# Nanobody variants against a PqqD family protein

The target was a PqqD family protein from the Terrabacteria group.

Target sequence: MKLKSSFVTHNTDAEHVMISVDSQAFSGLVRSNSTAAYIVEMLKAGATESQLVGACLERYEVDELEAQAGVAYVLEMLRAIDALDE

Starting nanobody: EVQLVESGGGLVQPGRSLTLSCAASGFTVSTSNMGWYRQAPGKQRELVALIMIMFELLADSVKGRFTISRDNAKNSIYLQMNSLRPEDTALYYCAKVVNLDSRRSSDEYFYWGQGTQVTVSS

Predicted structure:
């Protein structure tokens, strides 16, 4: 699965922003926390859900259930705004 | 019982600021999808801002001017509205969004507050 190219991201130390430039489900601004931004950035190159979970386990002090839940939550939101190519 | 109580609306001049508050009971705001919607006379209710566990969404018409936030201790959400314009005049509703997206369900549920009126006029 991969982030659609119609979604453009901007990440700094203070702010994580994504904008849709072609809206079928959402037109506006999305602000995220750093964890969600990390997952979104990996999706630009494409990743499986298992790869996203594994990356979160390596980067954060979380157990597998927390990583699975966090990744699933981010993917659900991205699907809700039609941001994923699957 | 889920309850949402909005406050903070009023009459303000263009360019001024307002803060809307929504006090929630019957559920925990910190783990819920919550938002602000508005309905101007003769228009459909529209999303203004949404706050979720890991995300905040702002509609194009308000980005850069409005901010959504949460206070978990007060079990409340807020909408900070800066640089108000006459087109922001509407009845503003606090909402709990129960089902944002489900690959196995098409149902989407809202719990609504009573609304608070915001009027931006000279």

All structures and effects described here were computed predictions, and none was measured.

## The CDR2 strand and the target's hydrophobic cleft

The first variant changed binder Glu56 to Trp (numbering is sequential along each chain), and it was predicted to perform worse than the reference, meaning the best design so far, here the starting one. In CDR2, Glu56 had made a backbone-to-backbone hydrogen bond with target Arg31, while its side chain lay against that arginine and formed a salt bridge. Tryptophan is bulky and cannot pair with the charge, which may explain the loss. The variant could not be placed reliably on the target, so its contacts were unknown.

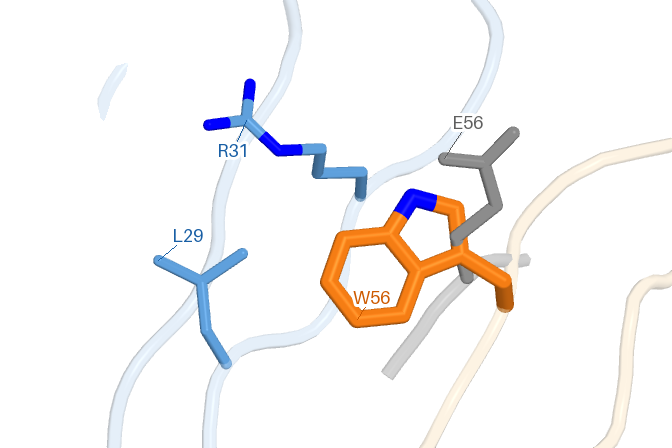
Binder Glu56 to Trp near target Leu29 and Arg31, with the old side chain gray, the new one orange and target residues blue. Dashes in these pictures mark polar contacts in a single prediction; the discussion ignores those that don't recur across predictions.

The Phe55 to Ile variant of the binder lost predicted affinity. Phe55 had sat in a largely hydrophobic cleft, between Val30 and Ser32 on a target strand and Ala36, Tyr73, Val74 and Met77 on the target's helices. No dependable binding mode emerged with isoleucine. It is hydrophobic too, but its shorter, branched side chain probably could not span the cleft as a flat ring did.

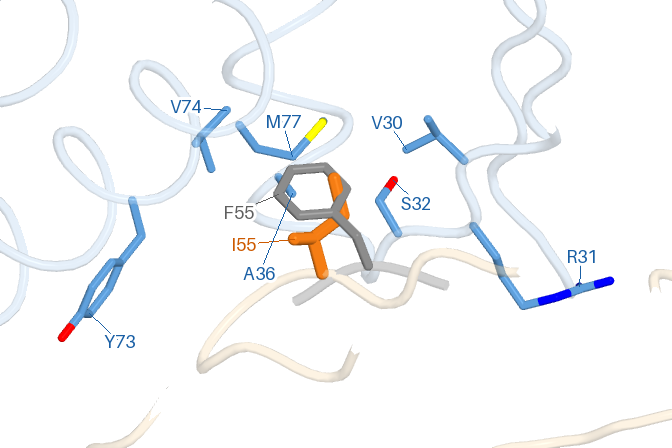
Binder Phe55 to Ile among target Val30, Ser32, Ala36, Tyr73, Val74 and Met77.

The binder bearing Phe55 to Ser was expected to stick less well than the reference, and its position on the target was uncertain. Serine is small and polar, so it would presumably leave empty most of the space that the ring had filled between target Val30 and Met77.

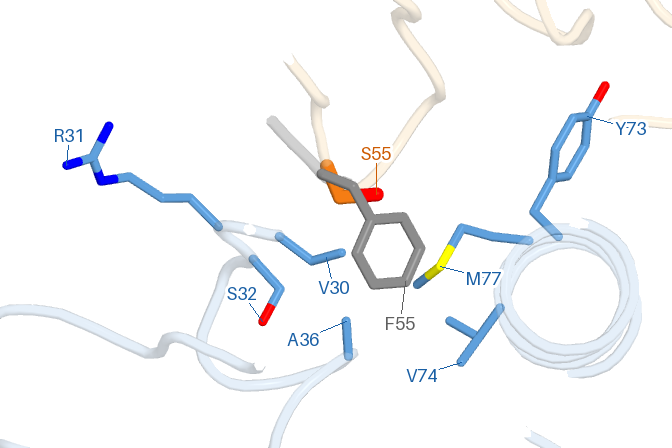
Binder Phe55 to Ser, shown with target Val30, Ala36, Tyr73, Val74 and Met77.

When Glu56 to Leu and Leu58 to Lys were made together, the nanobody was predicted to bind worse. Binder Leu58 had paired its backbone with target Leu29 and rested against that residue, much as Glu56 did with target Arg31. The substitutions removed the acid from a salt bridge and put a charge beside a hydrophobic residue. Either could have hurt, and there was no trustworthy complex to inspect.

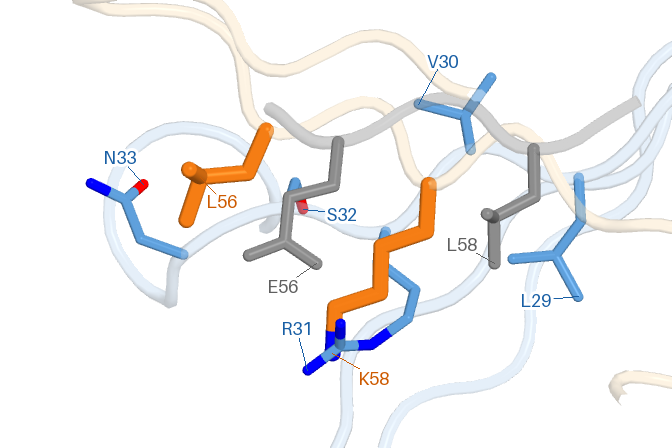
Binder Glu56 to Leu and Leu58 to Lys, overlaid on the reference pose beside target Leu29 through Asn33.

Phe55 to Met rendered the binder less potent in the prediction, again without a well-defined placement. Methionine is long and nonpolar and often stands in for phenylalanine. It is also thinner and more flexible, so the contacts with target Val30, Val74 and Met77 may have depended on the ring's shape as well as its hydrophobicity.

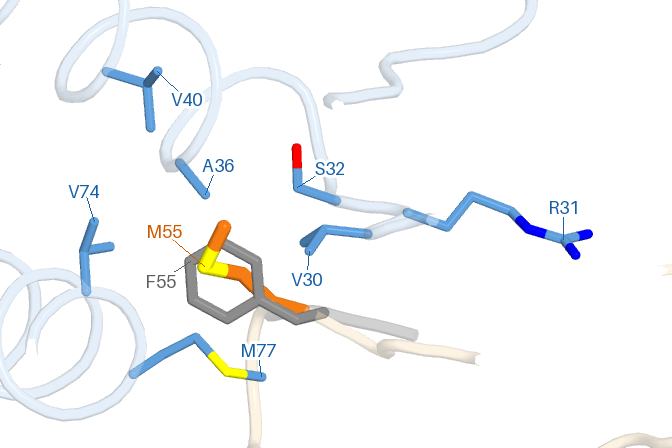
Binder Phe55 to Met among target Val30, Ala36, Val40, Val74 and Met77.

The form combining binder Phe55 to Val with Leu57 to Phe performed worse than the reference in the calculation. Leu57 had lain against target Phe26 and Val30, next to the cleft holding Phe55, but the new contacts could not be established. A ring two positions along evidently did not make up for the one removed, although the separate effects were unknown. None of the substitutions so far was carried forward.

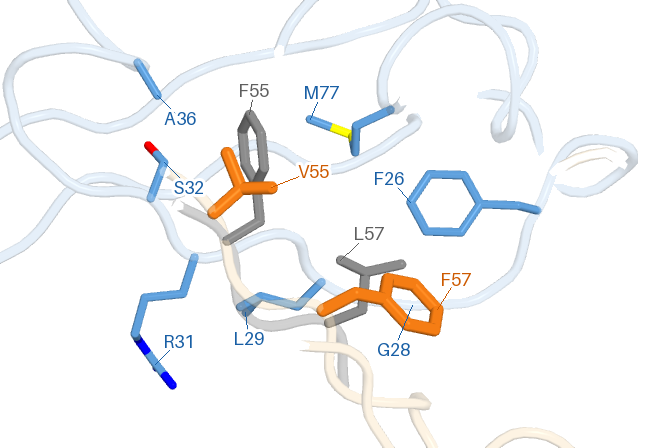
Binder Phe55 to Val and Leu57 to Phe, with target Phe26, Leu29, Ser32, Ala36 and Met77.

## The helix face at target Tyr73

The binder's Ile53 to Arg variant gained predicted affinity. Ile53, in CDR2, had made a hydrogen bond from its backbone to target Tyr73 and leaned on that residue, and arginine did both as well. The contacts therefore did not explain the gain. One possibility is that arginine's long stem could lie along the aromatic ring while its charged tip suited the surrounding water. This variant became the reference.

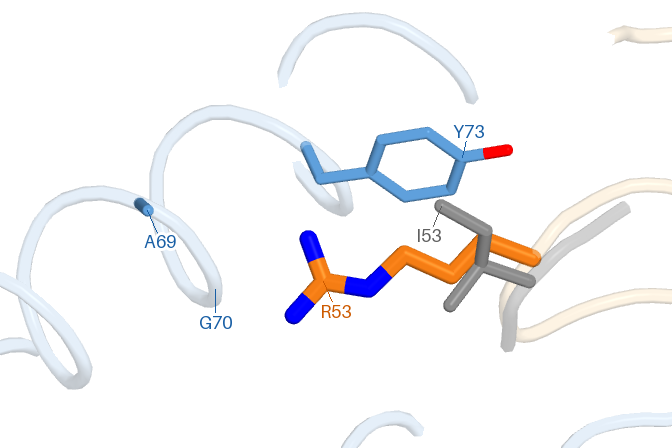
Binder Ile53 to Arg beside target Ala69, Gly70 and Tyr73.

## The strand at target Leu29 and Arg31, and the adjoining cleft

With Leu58 to Asn, the binder was modelled as sticking far worse than the new reference. In that reference, Leu58 showed only its backbone hydrogen bond to target Leu29, and with asparagine the complex was no longer well defined. A backbone bond still depends on the residue holding a suitable conformation. Asparagine is short, polar and a poor strand former, so it may have unsettled the pairing.

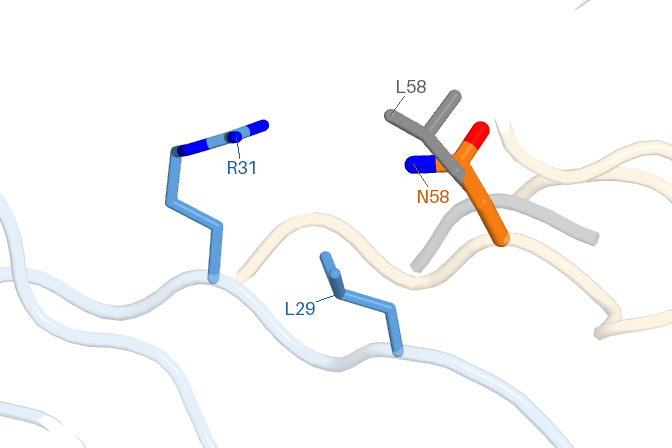
Binder Leu58 to Asn next to target Leu29 and Arg31.

When Glu56 to Trp was made on the Arg53 background, the nanobody was expected to bind far worse. Here Glu56 showed only the backbone bond to target Arg31, so a broken salt bridge could not simply be assumed. The tryptophan variant found no reliable orientation. Its bulk, or the loss of a negative charge near the arginine, remained a plausible cause.

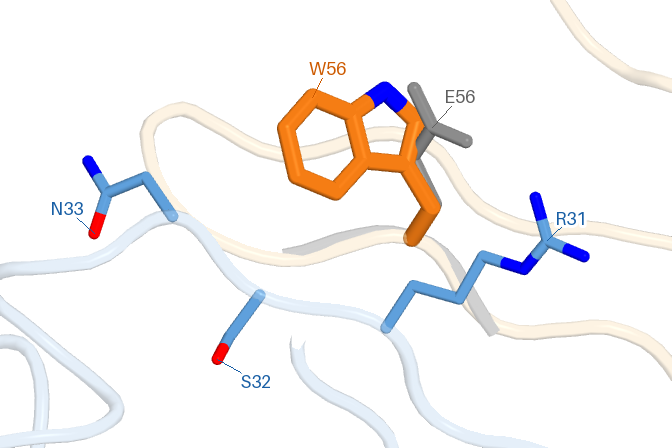
Binder Glu56 to Trp with target Arg31, Ser32 and Asn33.

Leu58 to Tyr made the nanobody a more potent binder in the prediction. Tyrosine kept the backbone hydrogen bond to target Leu29 and added packing against that residue, which leucine had lacked in this reference. Tyrosine sits comfortably in strands, and its broad ring probably covered the neighbouring target surface better. The reference now carried Arg53 and Tyr58.

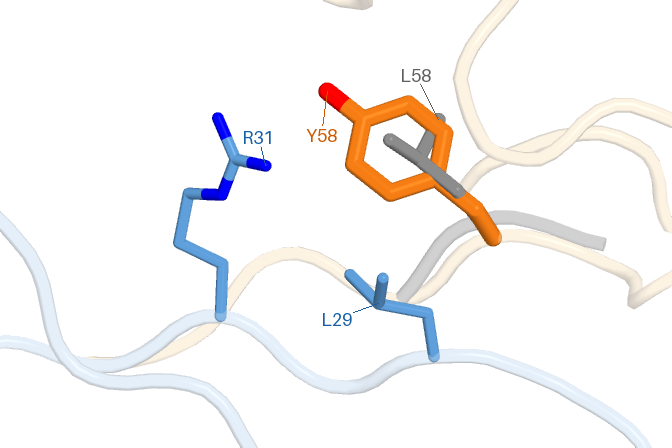
Binder Leu58 to Tyr next to target Leu29 and Arg31.

Against the target, the form with binder Asn33 to Asp and Phe55 to Tyr was predicted to perform far worse than the reference. In CDR1, Asp33 formed a hydrogen bond to target Tyr73, which the asparagine had only grazed. Tyr55 stayed in the cleft but lost its own contact with Tyr73. Elsewhere, binder Glu56 gained packing against target Arg31, as did binder Leu100 against target Ala80.

Added contacts thus did not guarantee a better design. Burying the tyrosine hydroxyl among nonpolar residues may have been costly, but the new charge at binder position 33 could also have contributed.

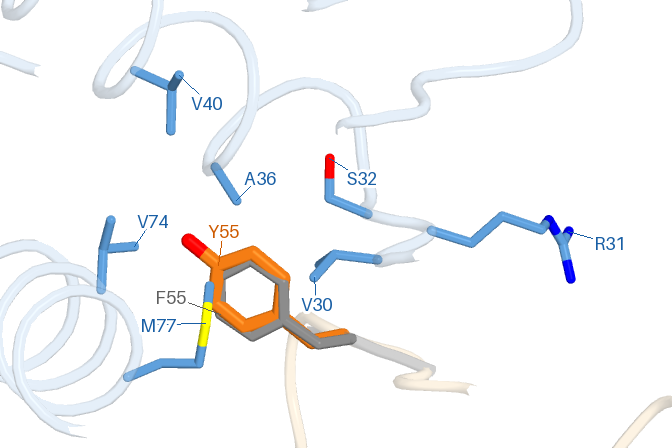
Binder Phe55 to Tyr among target Val30, Ser32, Ala36, Val40, Val74 and Met77.

The binder's Phe55 to Asn variant suffered a large loss of predicted affinity. In the reference, the ring still bridged the target's strand and helices, whereas the variant had no dependable placement. A small amide would fill little of that space and would probably find few hydrogen-bonding partners to replace the water it shed.

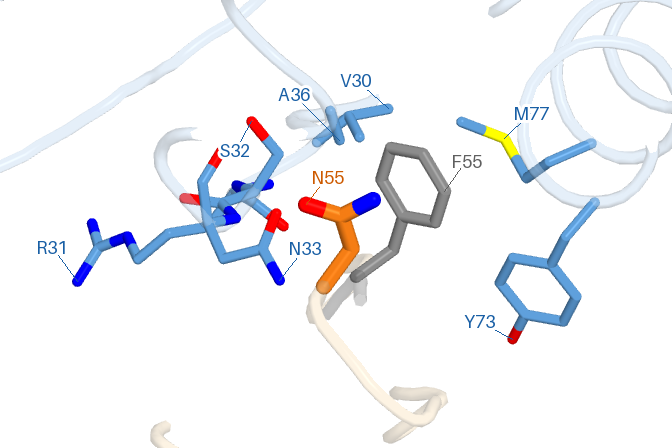
Binder Phe55 to Asn, overlaid on the reference pose with target Val30, Ser32, Ala36, Tyr73 and Met77.

The binder bearing Phe55 to Ile, now alongside Arg53 and Tyr58, was computed to hold the target far less well than the reference. As before, the ring's contacts in the cleft gave way to an uncertain complex. The gains on either side apparently had not made the phenylalanine dispensable.

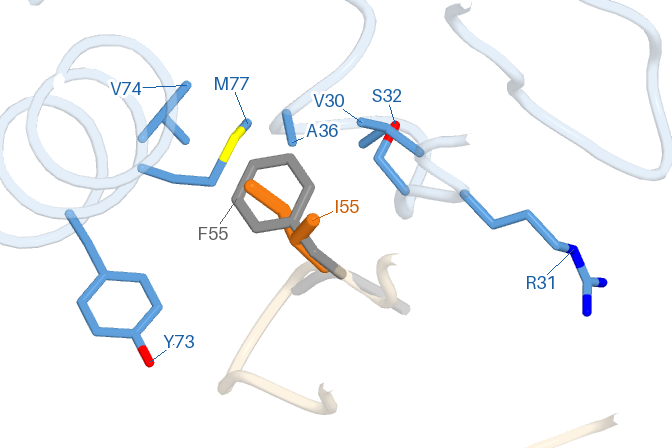
Binder Phe55 to Ile, shown with target Val30, Ser32, Ala36, Tyr73, Val74 and Met77.

With Phe55 to Ile and Glu56 to Lys made together, the nanobody was predicted to bind far worse. Neither the cleft contacts nor the backbone bond to target Arg31 could be confirmed in the variant. Lysine might be repelled by that arginine, but isoleucine alone had already caused a large drop, so this result said little about position 56.

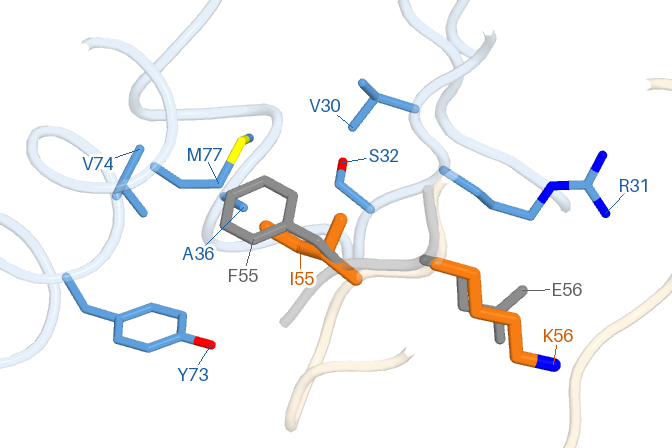
Binder Phe55 to Ile and Glu56 to Lys, overlaid on the reference pose near target Val30, Arg31, Tyr73 and Met77.

## CDR3 and the edges of the paired strands

Tyr58 to Met together with Leu100 to Asn left the binder less potent in the calculation. Met58 preserved the backbone bond to target Leu29 but gave up the packing that tyrosine had supplied. In CDR3, Leu100 had brushed target Ala80, while Asn100 made no persistent contact. Binder Asp60, in the framework, also lost its backbone hydrogen bond to target Ser27. Reduced nonpolar contact at either substituted site could account for the result.

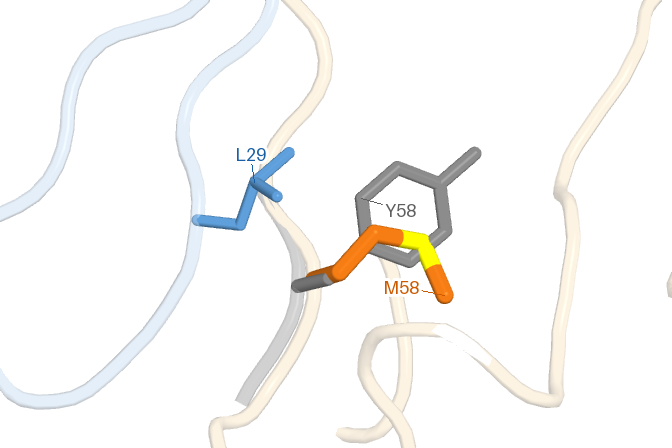
Binder Tyr58 to Met beside target Leu29.

The binder's Glu56 to Arg form was predicted to perform far worse than the reference. Both residues made the same backbone hydrogen bond with target Arg31, so the contacts alone offered no explanation. Repulsion between the two arginines was a reasonable inference. A preference for an acid here would also fit the losses in the variants containing tryptophan, leucine or lysine at this position.

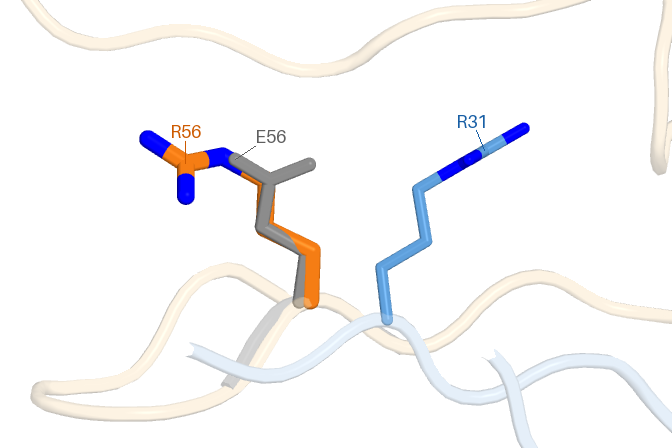
Binder Glu56 to Arg beside target Arg31.

The variant with Leu100 to Ile and Arg103 to Leu, both in the binder's CDR3, gained predicted affinity. Where Leu100 had just reached target Ala80, Ile100 settled against both Glu76 and Ala80 on the helix. Arg103 had had no consistent partner, while Leu103 made light contact with target Phe26 and Ile81. A closer fit along the helix and a nonpolar residue beside a nonpolar patch could each have helped, and neither was tested alone. Both substitutions joined Arg53 and Tyr58 in the reference.

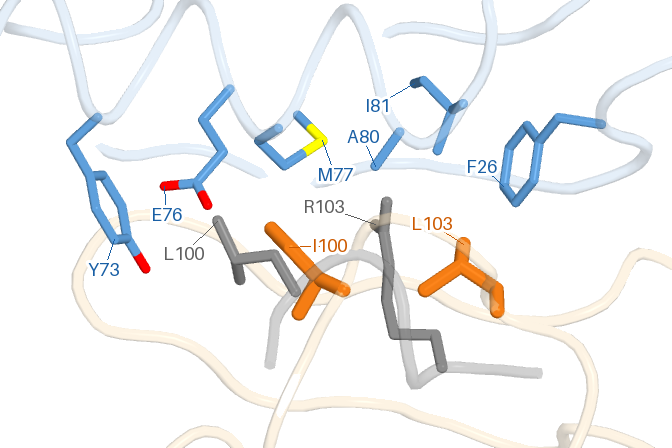
Binder Leu100 to Ile and Arg103 to Leu, with target Phe26, Glu76, Met77, Ala80 and Ile81.

The binder carrying Tyr58 to Gly and Asp101 to Pro was expected to stick far worse than this reference. Tyr58 had by now been lying across both target Leu29 and Arg31, and glycine retained only the backbone bond to Leu29. The salt bridge from binder Glu56 to target Arg31, present in this reference, disappeared, as did the contact of binder Lys63 with target Leu29.

Pro101 skimmed target Ala80 just as the aspartate had. The lost contacts clustered around position 58, suggesting that the ring supported its neighbours, though proline could also have strained CDR3.

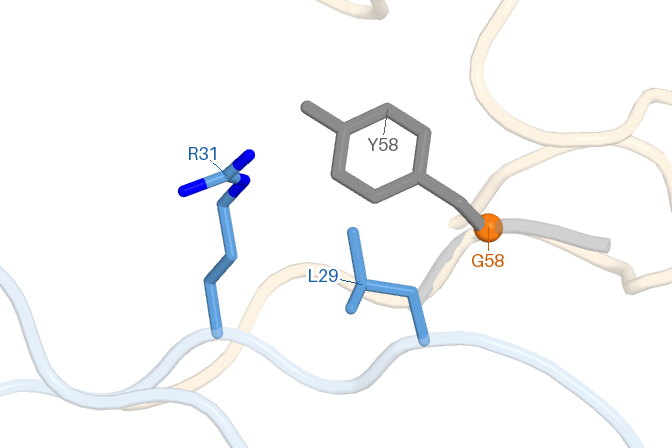
Binder Tyr58 to Gly next to target Leu29 and Arg31.

When Leu57 to Gln and Ala59 to Ile were made in CDR2, the nanobody was predicted to bind far worse. Gln57 still lay against target Phe26 and Val30, and Ile59 had the same marginal contact with target Ser27 and Gly28 as alanine. Farther away, binder Ile100 lost its packing against target Ala80. Such modest changes did not readily explain so large a drop. A polar amide on a hydrophobic patch, or crowding by the larger residue at 59, may have been responsible.

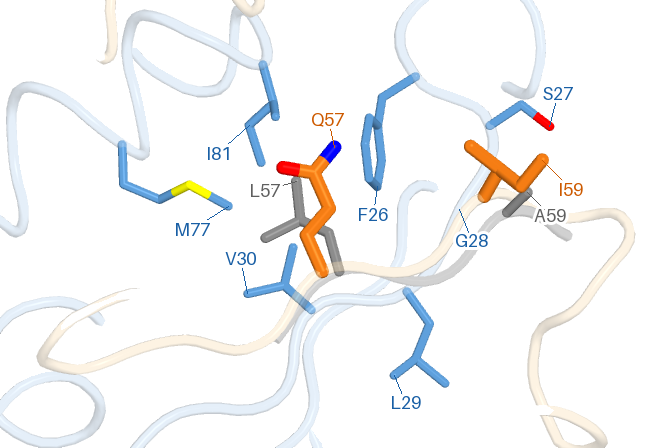
Binder Leu57 to Gln and Ala59 to Ile, with target Phe26, Ser27, Gly28, Val30, Met77 and Ile81.

## The interface as a whole

The best design overall carried Ile53 to Arg, Leu58 to Tyr, Leu100 to Ile and Arg103 to Leu. It was predicted to bind far better than the starting nanobody, and its interface was modelled with confidence.

Final sequence: EVQLVESGGGLVQPGRSLTLSCAASGFTVSTSNMGWYRQAPGKQRELVALIMRMFELYADSVKGRFTISRDNAKNSIYLQMNSLRPEDTALYYCAKVVNIDSLRSSDEYFYWGQGTQVTVSS

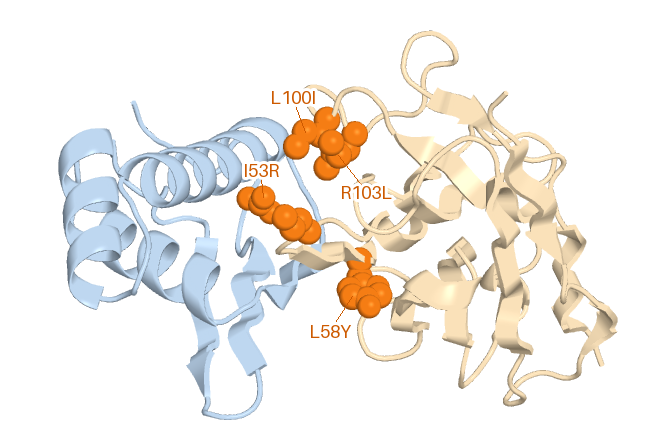
The final complex, with the target pale blue, the binder pale orange and the side chains that differ from the start as orange spheres.

The predictions favored a binder whose CDR2 ran alongside the target's strand. Backbone hydrogen bonds joined binder Met54, Glu56, Tyr58 and framework Asp60 to target Asn33, Arg31, Leu29 and Ser27, respectively. At the centre, the preferred residue was phenylalanine at binder position 55, filling the cleft between strand and helices. Around it, binder Met52 met target Met77, binder Met54 lay among target Thr35, Ala36, Tyr73 and Val74, and binder Leu57 covered target Phe26 and Val30. The two methionines were never varied.

On the other face of the pairing, the predictions favored an acid at binder position 56 near target Arg31, and tyrosine at 58 over target Leu29 and Arg31. Along the target helix, they preferred arginine to isoleucine at binder position 53, and they favored the nonpolar CDR3 pair of Ile100 and Leu103.

The clearest things to avoid were smaller, more flexible or polar replacements for binder Phe55, a bulky or positive residue at 56, and asparagine at 58. Tyrosine at 55, glutamine or phenylalanine at 57, and glycine, lysine or methionine at 58 also appeared in designs with weaker predicted binding, but only alongside other substitutions, so the case against each was less direct.